# Editing a minibinder against the flagellar protein FlgN

Our target is the bacterial flagellar protein FlgN: MNQITQESLEEFAAVIRDLSDTAARIAQVEEAKAAAASQRRHELLDGYIQDEQAQILKLRGLEQRRLTLADALGWKSLTFRQILEKAAPEQDHLLRPLFSDLEQNLKRLEHARKSSEKIINARLHEMNVIMARQQGRSYDNTGNLNTSAPVRTKFQNKYV

We start from this minibinder of 84 residues: MEEEKEEIKELIFAQLILAAILGVLIGAIIGEDDTIEDLLEEIRELLESVESSSSPRNERIRRLINRAYTIFEELEKEYEEEKE

Predicted complex (target, then binder):
Amino acid sequence: MNQITQESLEEFAAVIRDLSDTAARIAQVEEAKAAAASQRRHELLDGYIQDEQAQILKLRGLEQRRLTLADALGWKSLTFRQILEKAAPEQDHLLRPLFSDLEQNLKRLEHARKSSEKIINARLHEMNVIMARQQGRSYDNTGNLNTSAPVRTKFQNKYV
Amino acid sequence: MEEEKEEIKELIFAQLILAAILGVLIGAIIGEDDTIEDLLEEIRELLESVESSSSPRNERIRRLINRAYTIFEELEKEYEEEKE
Repeated sequence: MNQITQESLEEFAAVIRDLSDTAARIAQVEEAKAAAASQRRHELLDGYIQDEQAQILKLRGLEQRRLTLADALGWKSLTFRQILEKAAPEQDHLLRPLFSDLEQNLKRLEHARKSSEKIINARLHEMNVIMARQQGRSYDNTGNLNTSAPVRTKFQNKYV
Repeated sequence: MEEEKEEIKELIFAQLILAAILGVLIGAIIGEDDTIEDLLEEIRELLESVESSSSPRNERIRRLINRAYTIFEELEKEYEEEKE
């Protein structure tokens, strides 16, 4: 392995570790958000949202870096398993536990995200029902608004 | 007050947008393309709901939503490029 490939491999491994650490950090925030939302402690949500935004930007930057390094190593568009199938034995030994840790933390994060989203959606529905009652509107048993006055709002690019 | 409830609702929308953005990023990292398009559509719908509401008085919440909008546009562009 030449010096350039070895340097790229070491940086790739470091990015995989950082992705795993960042995913675990976001999972902790999502779990805390779910707890705060379940307890209706809305005053805590703003801080969690700001922290999460920062971590999402970090995760995004690391993923872009991972893709660049994978391309440089000849692994463009390959899954983790495919990379391990092509890797030399010493590369496999380095990367296999790192990919496993990252996959474990991404699974934790996905479960935490889905759980938090369910709780937060339930809170949105509850708020919509409360606000409709205060305005004299009604909701059906599924929580849908009964008003028939449709407002078609198209997605707008805020930079235009 | 009604203003307080509107701020809480806006925080809830911001959380839903961030959760969907996070879902797109997770799907991109692990290579599960079949959920990304659905999540991008969910983000688009959430952003439209926020825009149809009055502009929030709370500058901090407005900045959070605008930042989420920027991330969404970048992800949508990258997803479209990968499909080509």

The site is a long, helical face of FlgN. Hydrophobic target residues such as Ile49, Ile56, Leu109, Ile120 and Leu124 run along it, among charged ones such as Glu30, Lys33, Asp46 and Arg60. The binder lays its first helix along this face, with its third helix alongside.

All structures and effects on binding here are computed predictions, not laboratory measurements. We compare each mutant with the parent, meaning the best design so far.

## Ala28 to Ile and Glu74 to Tyr

We begin with Ala28 to Ile in the first helix and Glu74 to Tyr in the third, and the mutant roughly matches the parent in silico. Residue 28 only grazes the target in either form. Tyr74 still rests against target Arg60 but gives up the glutamate's salt bridge. Neither edit is kept.

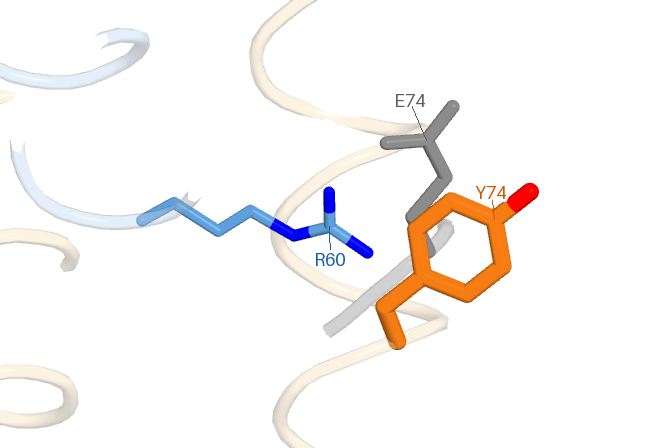
Glu74 to Tyr beside target Arg60, with the old side chain gray, the new one orange and target residues blue. Throughout, dashed lines are the polar contacts of just the one model drawn; the description keeps to bonds found in a majority of the models.

## Gln15 to Ala and Ala19 to Ser

With Gln15 to Ala and Ala19 to Ser, both in the first helix, the mutant outperforms the parent in silico. Ala15 lets go of target Leu45, stays against Lys33, Ile49 and Ile120, and gains a backbone hydrogen bond to Lys33. Ser19 adds a hydrogen bond to target Glu30.

Nearby, binder Leu11 and Leu16 find new packing, so perhaps the helix settles more closely while the hydroxyl serves a charged patch. We cannot divide the credit, and both edits go forward.

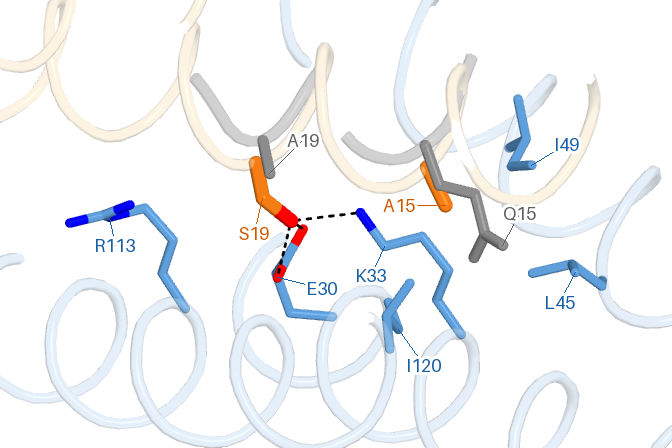
Gln15 to Ala and Ala19 to Ser among target Glu30, Lys33, Leu45, Ile49, Arg113 and Ile120.

## Arg60 to Lys

Changing the binder's Arg60 to Lys, in the third helix, makes little computed difference. Lysine loses the packing against target Gln50 but preserves the salt bridge to Asp46, suggesting that either positive side chain will serve. The parent stays.

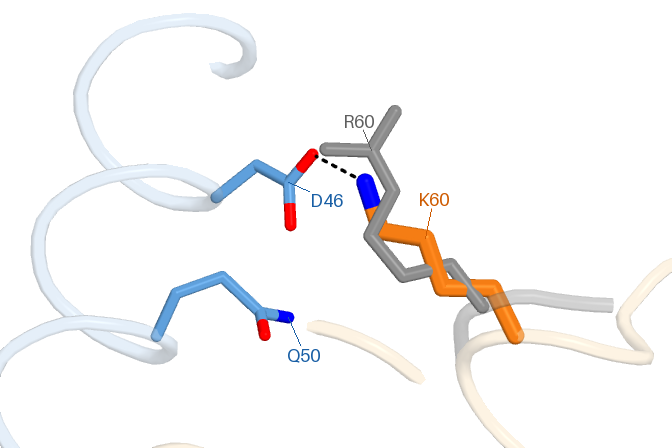
Binder Arg60 to Lys near target Asp46 and Gln50.

## Arg67 to Lys

Further along that helix, Arg67 to Lys performs on a par with the parent in silico. Arginine leans on target Gln53, whereas lysine hardly reaches it, so this contact seems to contribute little. We keep arginine.

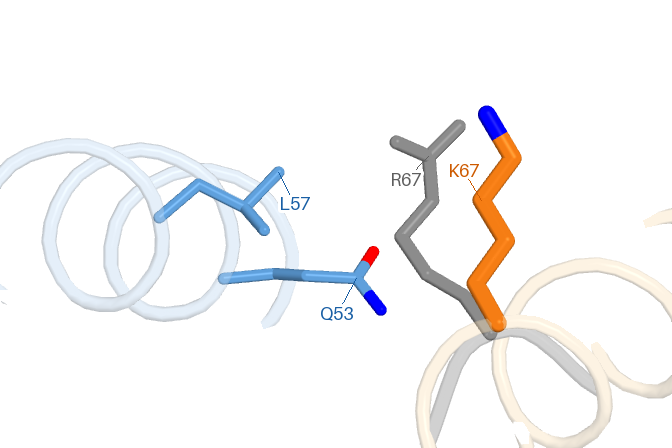
Arg67 to Lys with target Gln53 and Leu57.

## Glu73 to Lys

Glu73 to Lys, a charge reversal in the third helix, outperforms the parent in silico. Neither residue has a lasting contact with FlgN, so the contacts do not explain the gain. A shift in the charge balance of this acidic binder is one possibility. Lys73 is carried forward.

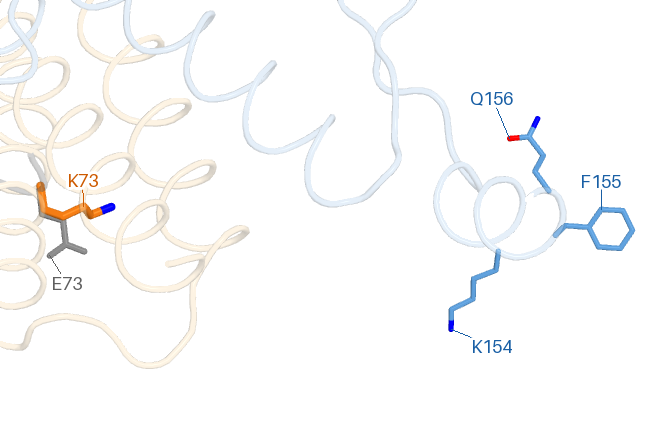
Glu73 to Lys, shown with target Lys154, Phe155 and Gln156.

## Lys9 to Gly

Back in the first helix, Lys9 to Gly underperforms in silico. Lysine lays its long chain against target Leu124 and Met131 and hydrogen-bonds to Asn128. Glycine loses all of this and merely brushes Met127 and Phe155. The missing side chain is a likely cause, and glycine may also loosen the helix. Lys9 stays.

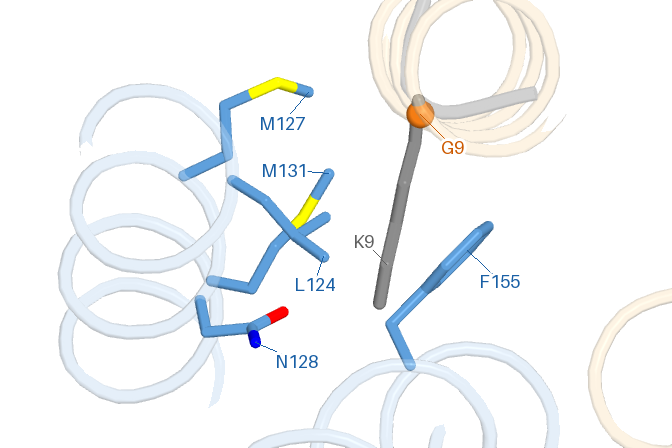
Lys9 to Gly with target Leu124, Met127, Asn128, Met131 and Phe155.

## Ala15 to Leu and Leu75 to Arg

Pair Ala15 to Leu with Leu75 to Arg, and the mutant underperforms the parent in silico by a wide margin. Leu15 reaches target Leu45 but loses the backbone hydrogen bond to Lys33. In the third helix, Arg75 trades packing against target Arg60 for a salt bridge with Glu63, and comes close to the like charge of target Arg66.

Crowding at position 15, repulsion at 75, or both could be responsible. Notice that a new salt bridge does not guarantee a better prediction. Both edits are dropped.

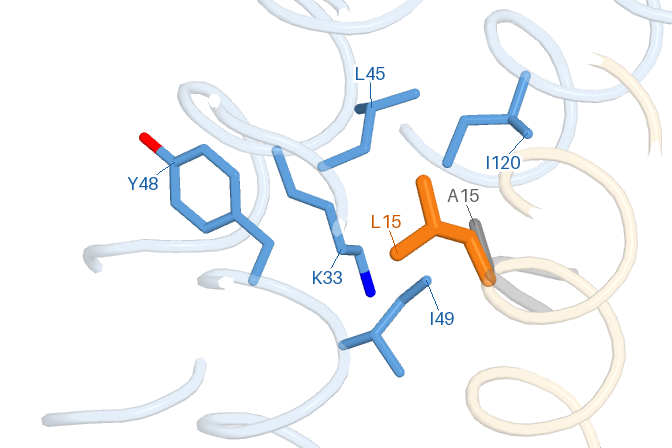
Ala15 to Leu among target Lys33, Leu45, Tyr48, Ile49 and Ile120.

## Ala68 to Gly

Ala68 to Gly, in the third helix, underperforms the parent in silico. Both residues only skim target Gln53, so direct contacts tell us little, although binder Ser19 loses a hydrogen bond to target Lys33. Glycine's flexibility may unsettle the helical bundle. We retain alanine.

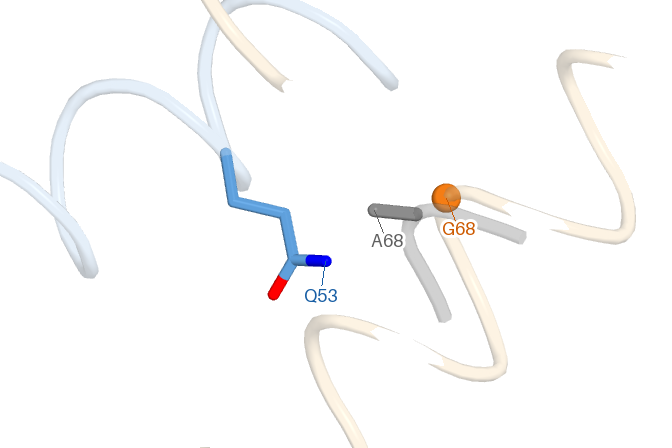
Ala68 to Gly near target Gln53.

## Glu2 to Ser

At the binder's amino terminus, Glu2 to Ser leaves the prediction essentially unchanged. That fits a position where neither side chain settles against the target. The edit is left behind.

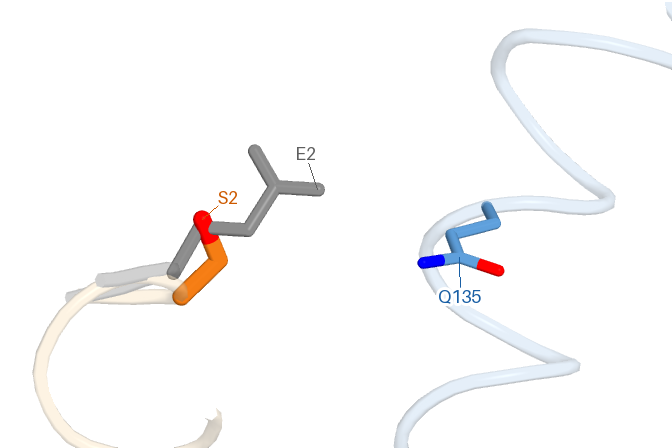
Glu2 to Ser, shown with target Gln135.

## Leu64 to Arg

The mutant with Leu64 to Arg, in the third helix, outperforms its parent in silico. Arginine preserves leucine's packing against target Ile49 and Gln50, along with the backbone hydrogen bond to Gln53. It then adds a salt bridge to Asp46 and a hydrogen bond to Gln50.

The likely lesson is that arginine suits a boundary between greasy and polar surface: its carbon chain does leucine's job while its charged tip finds partners. Arg64 joins the parent.

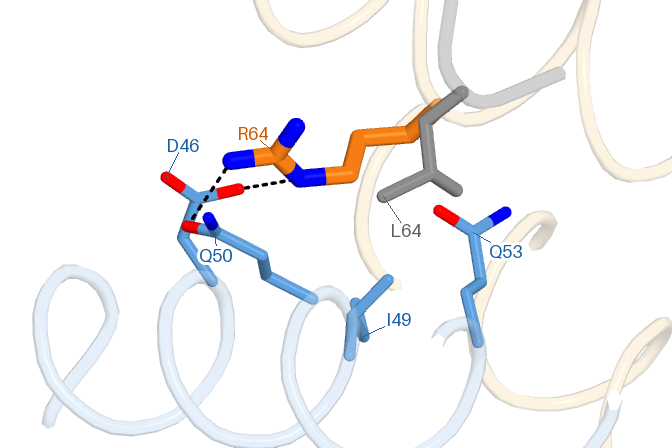
Leu64 to Arg with target Asp46, Ile49, Gln50 and Gln53.

## Lys5 to Met and Arg67 to Lys

Together, Lys5 to Met and Arg67 to Lys come out about level with the parent in silico. In the first helix, Met5 stays against target Met127 and exchanges a hydrogen bond to Gln134 for packing with Ile130 and Met131. Lys67 rests on target Gln53 as arginine does. Neither is adopted.

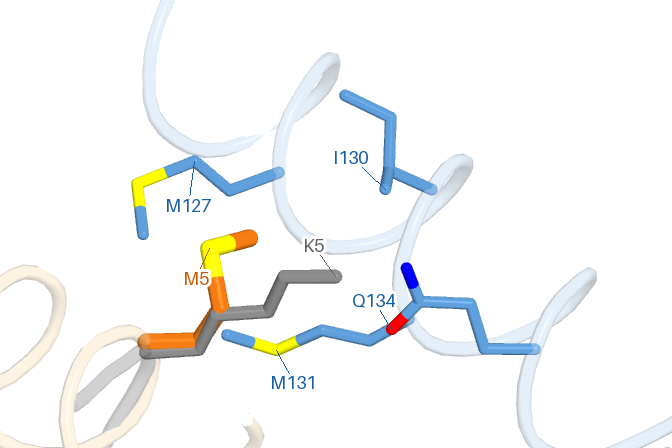
Lys5 to Met in the double mutant, with target Met127, Ile130, Met131 and Gln134.

## Lys5 to Met

On its own, Lys5 to Met roughly ties with the parent in silico. The hydrogen bond to target Gln134 again disappears, and contact with Met131 appears. Hydrophobic packing seems to repay the polar loss and no more, so Lys5 remains.

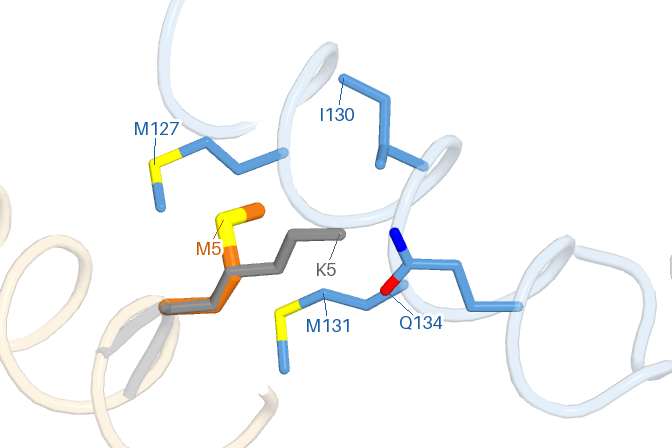
Lys5 to Met beside target Met127, Ile130, Met131 and Gln134.

## Arg67 to Lys, with Arg64 present

Arg67 to Lys alone brings no clear computed change on this parent. Both side chains lie against target Gln53. The single mutants thus suggest that the pair hides no gain cancelled by a loss. The parent is unchanged.

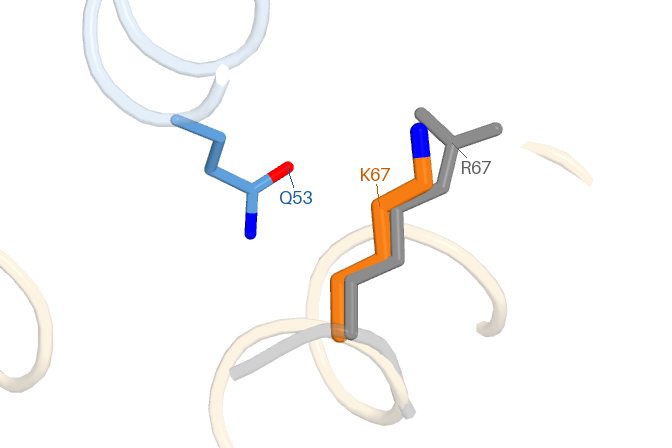
Arg67 to Lys beside target Gln53.

## Leu22 to Val

Leu22 to Val, in the first helix, performs much like the parent in silico. Valine keeps the hydrophobic target partners Ile26, Ile56 and Leu109, and touches Arg113 in place of Glu30. This patch apparently tolerates a smaller nonpolar residue, but we stay with leucine.

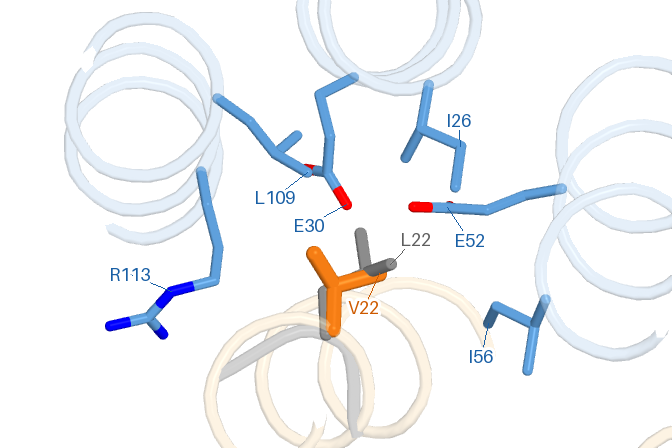
Leu22 to Val among target Ile26, Glu30, Glu52, Ile56, Leu109 and Arg113.

## Glu42 to Lys

In the second helix, Glu42 to Lys about equals the parent in silico. It turns a like-charge encounter with target Glu117 into a salt bridge, while binder Ser19 loses its packing against that glutamate. The effects may offset each other, or water may screen the charges. The edit is not kept.

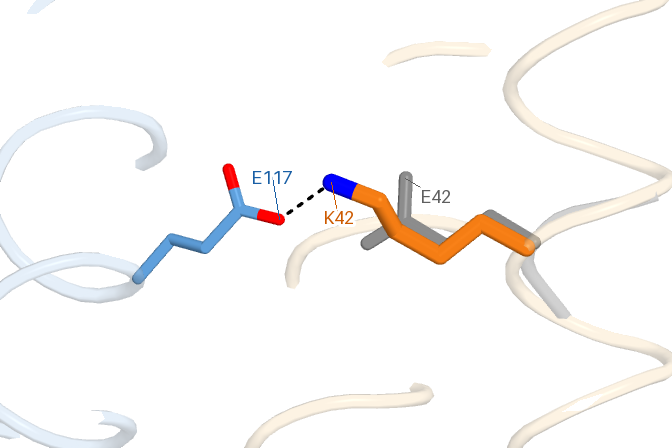
Glu42 to Lys beside target Glu117.

## What FlgN wants from a binder

The best design combines Gln15 to Ala, Ala19 to Ser, Leu64 to Arg and Glu73 to Lys, and far outperforms the start in silico: MEEEKEEIKELIFAALILSAILGVLIGAIIGEDDTIEDLLEEIRELLESVESSSSPRNERIRRRINRAYTIFKELEKEYEEEKE

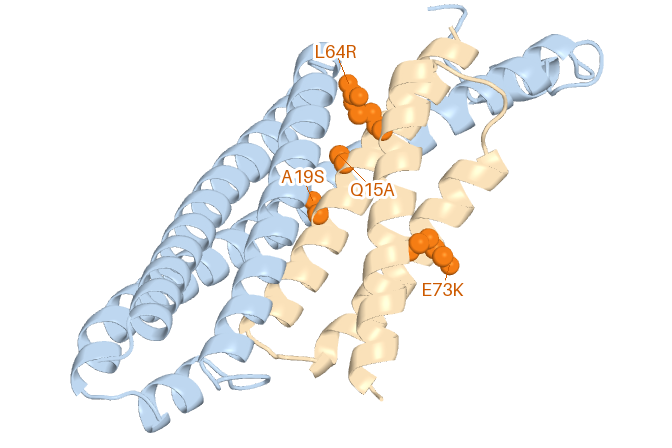
The final complex, with the target pale blue, the binder pale orange and side chains that differ from the start as orange spheres.

The predictions favor a first helix with a long hydrophobic face. Binder Ile8, Leu11, Ile12, Leu16, Leu18, Leu22, Leu25, Ile26 and Ile29 carry much of the modelled interface, although only Leu22 is varied here. Within that face, they favor a small residue at 15 paired with serine at 19, and a long side chain with a polar tip at 9.

On the third helix, they favor arginine at 64, which both packs and joins binder Arg60 in pairing with target Asp46. Further along, binder Glu74, Leu75 and Glu78 meet the target's Arg60. Lysine is preferred at 73, for reasons the contacts leave open.

The predictions argue against glycine at 9 or 68, and against combining leucine at 15 with arginine at 75.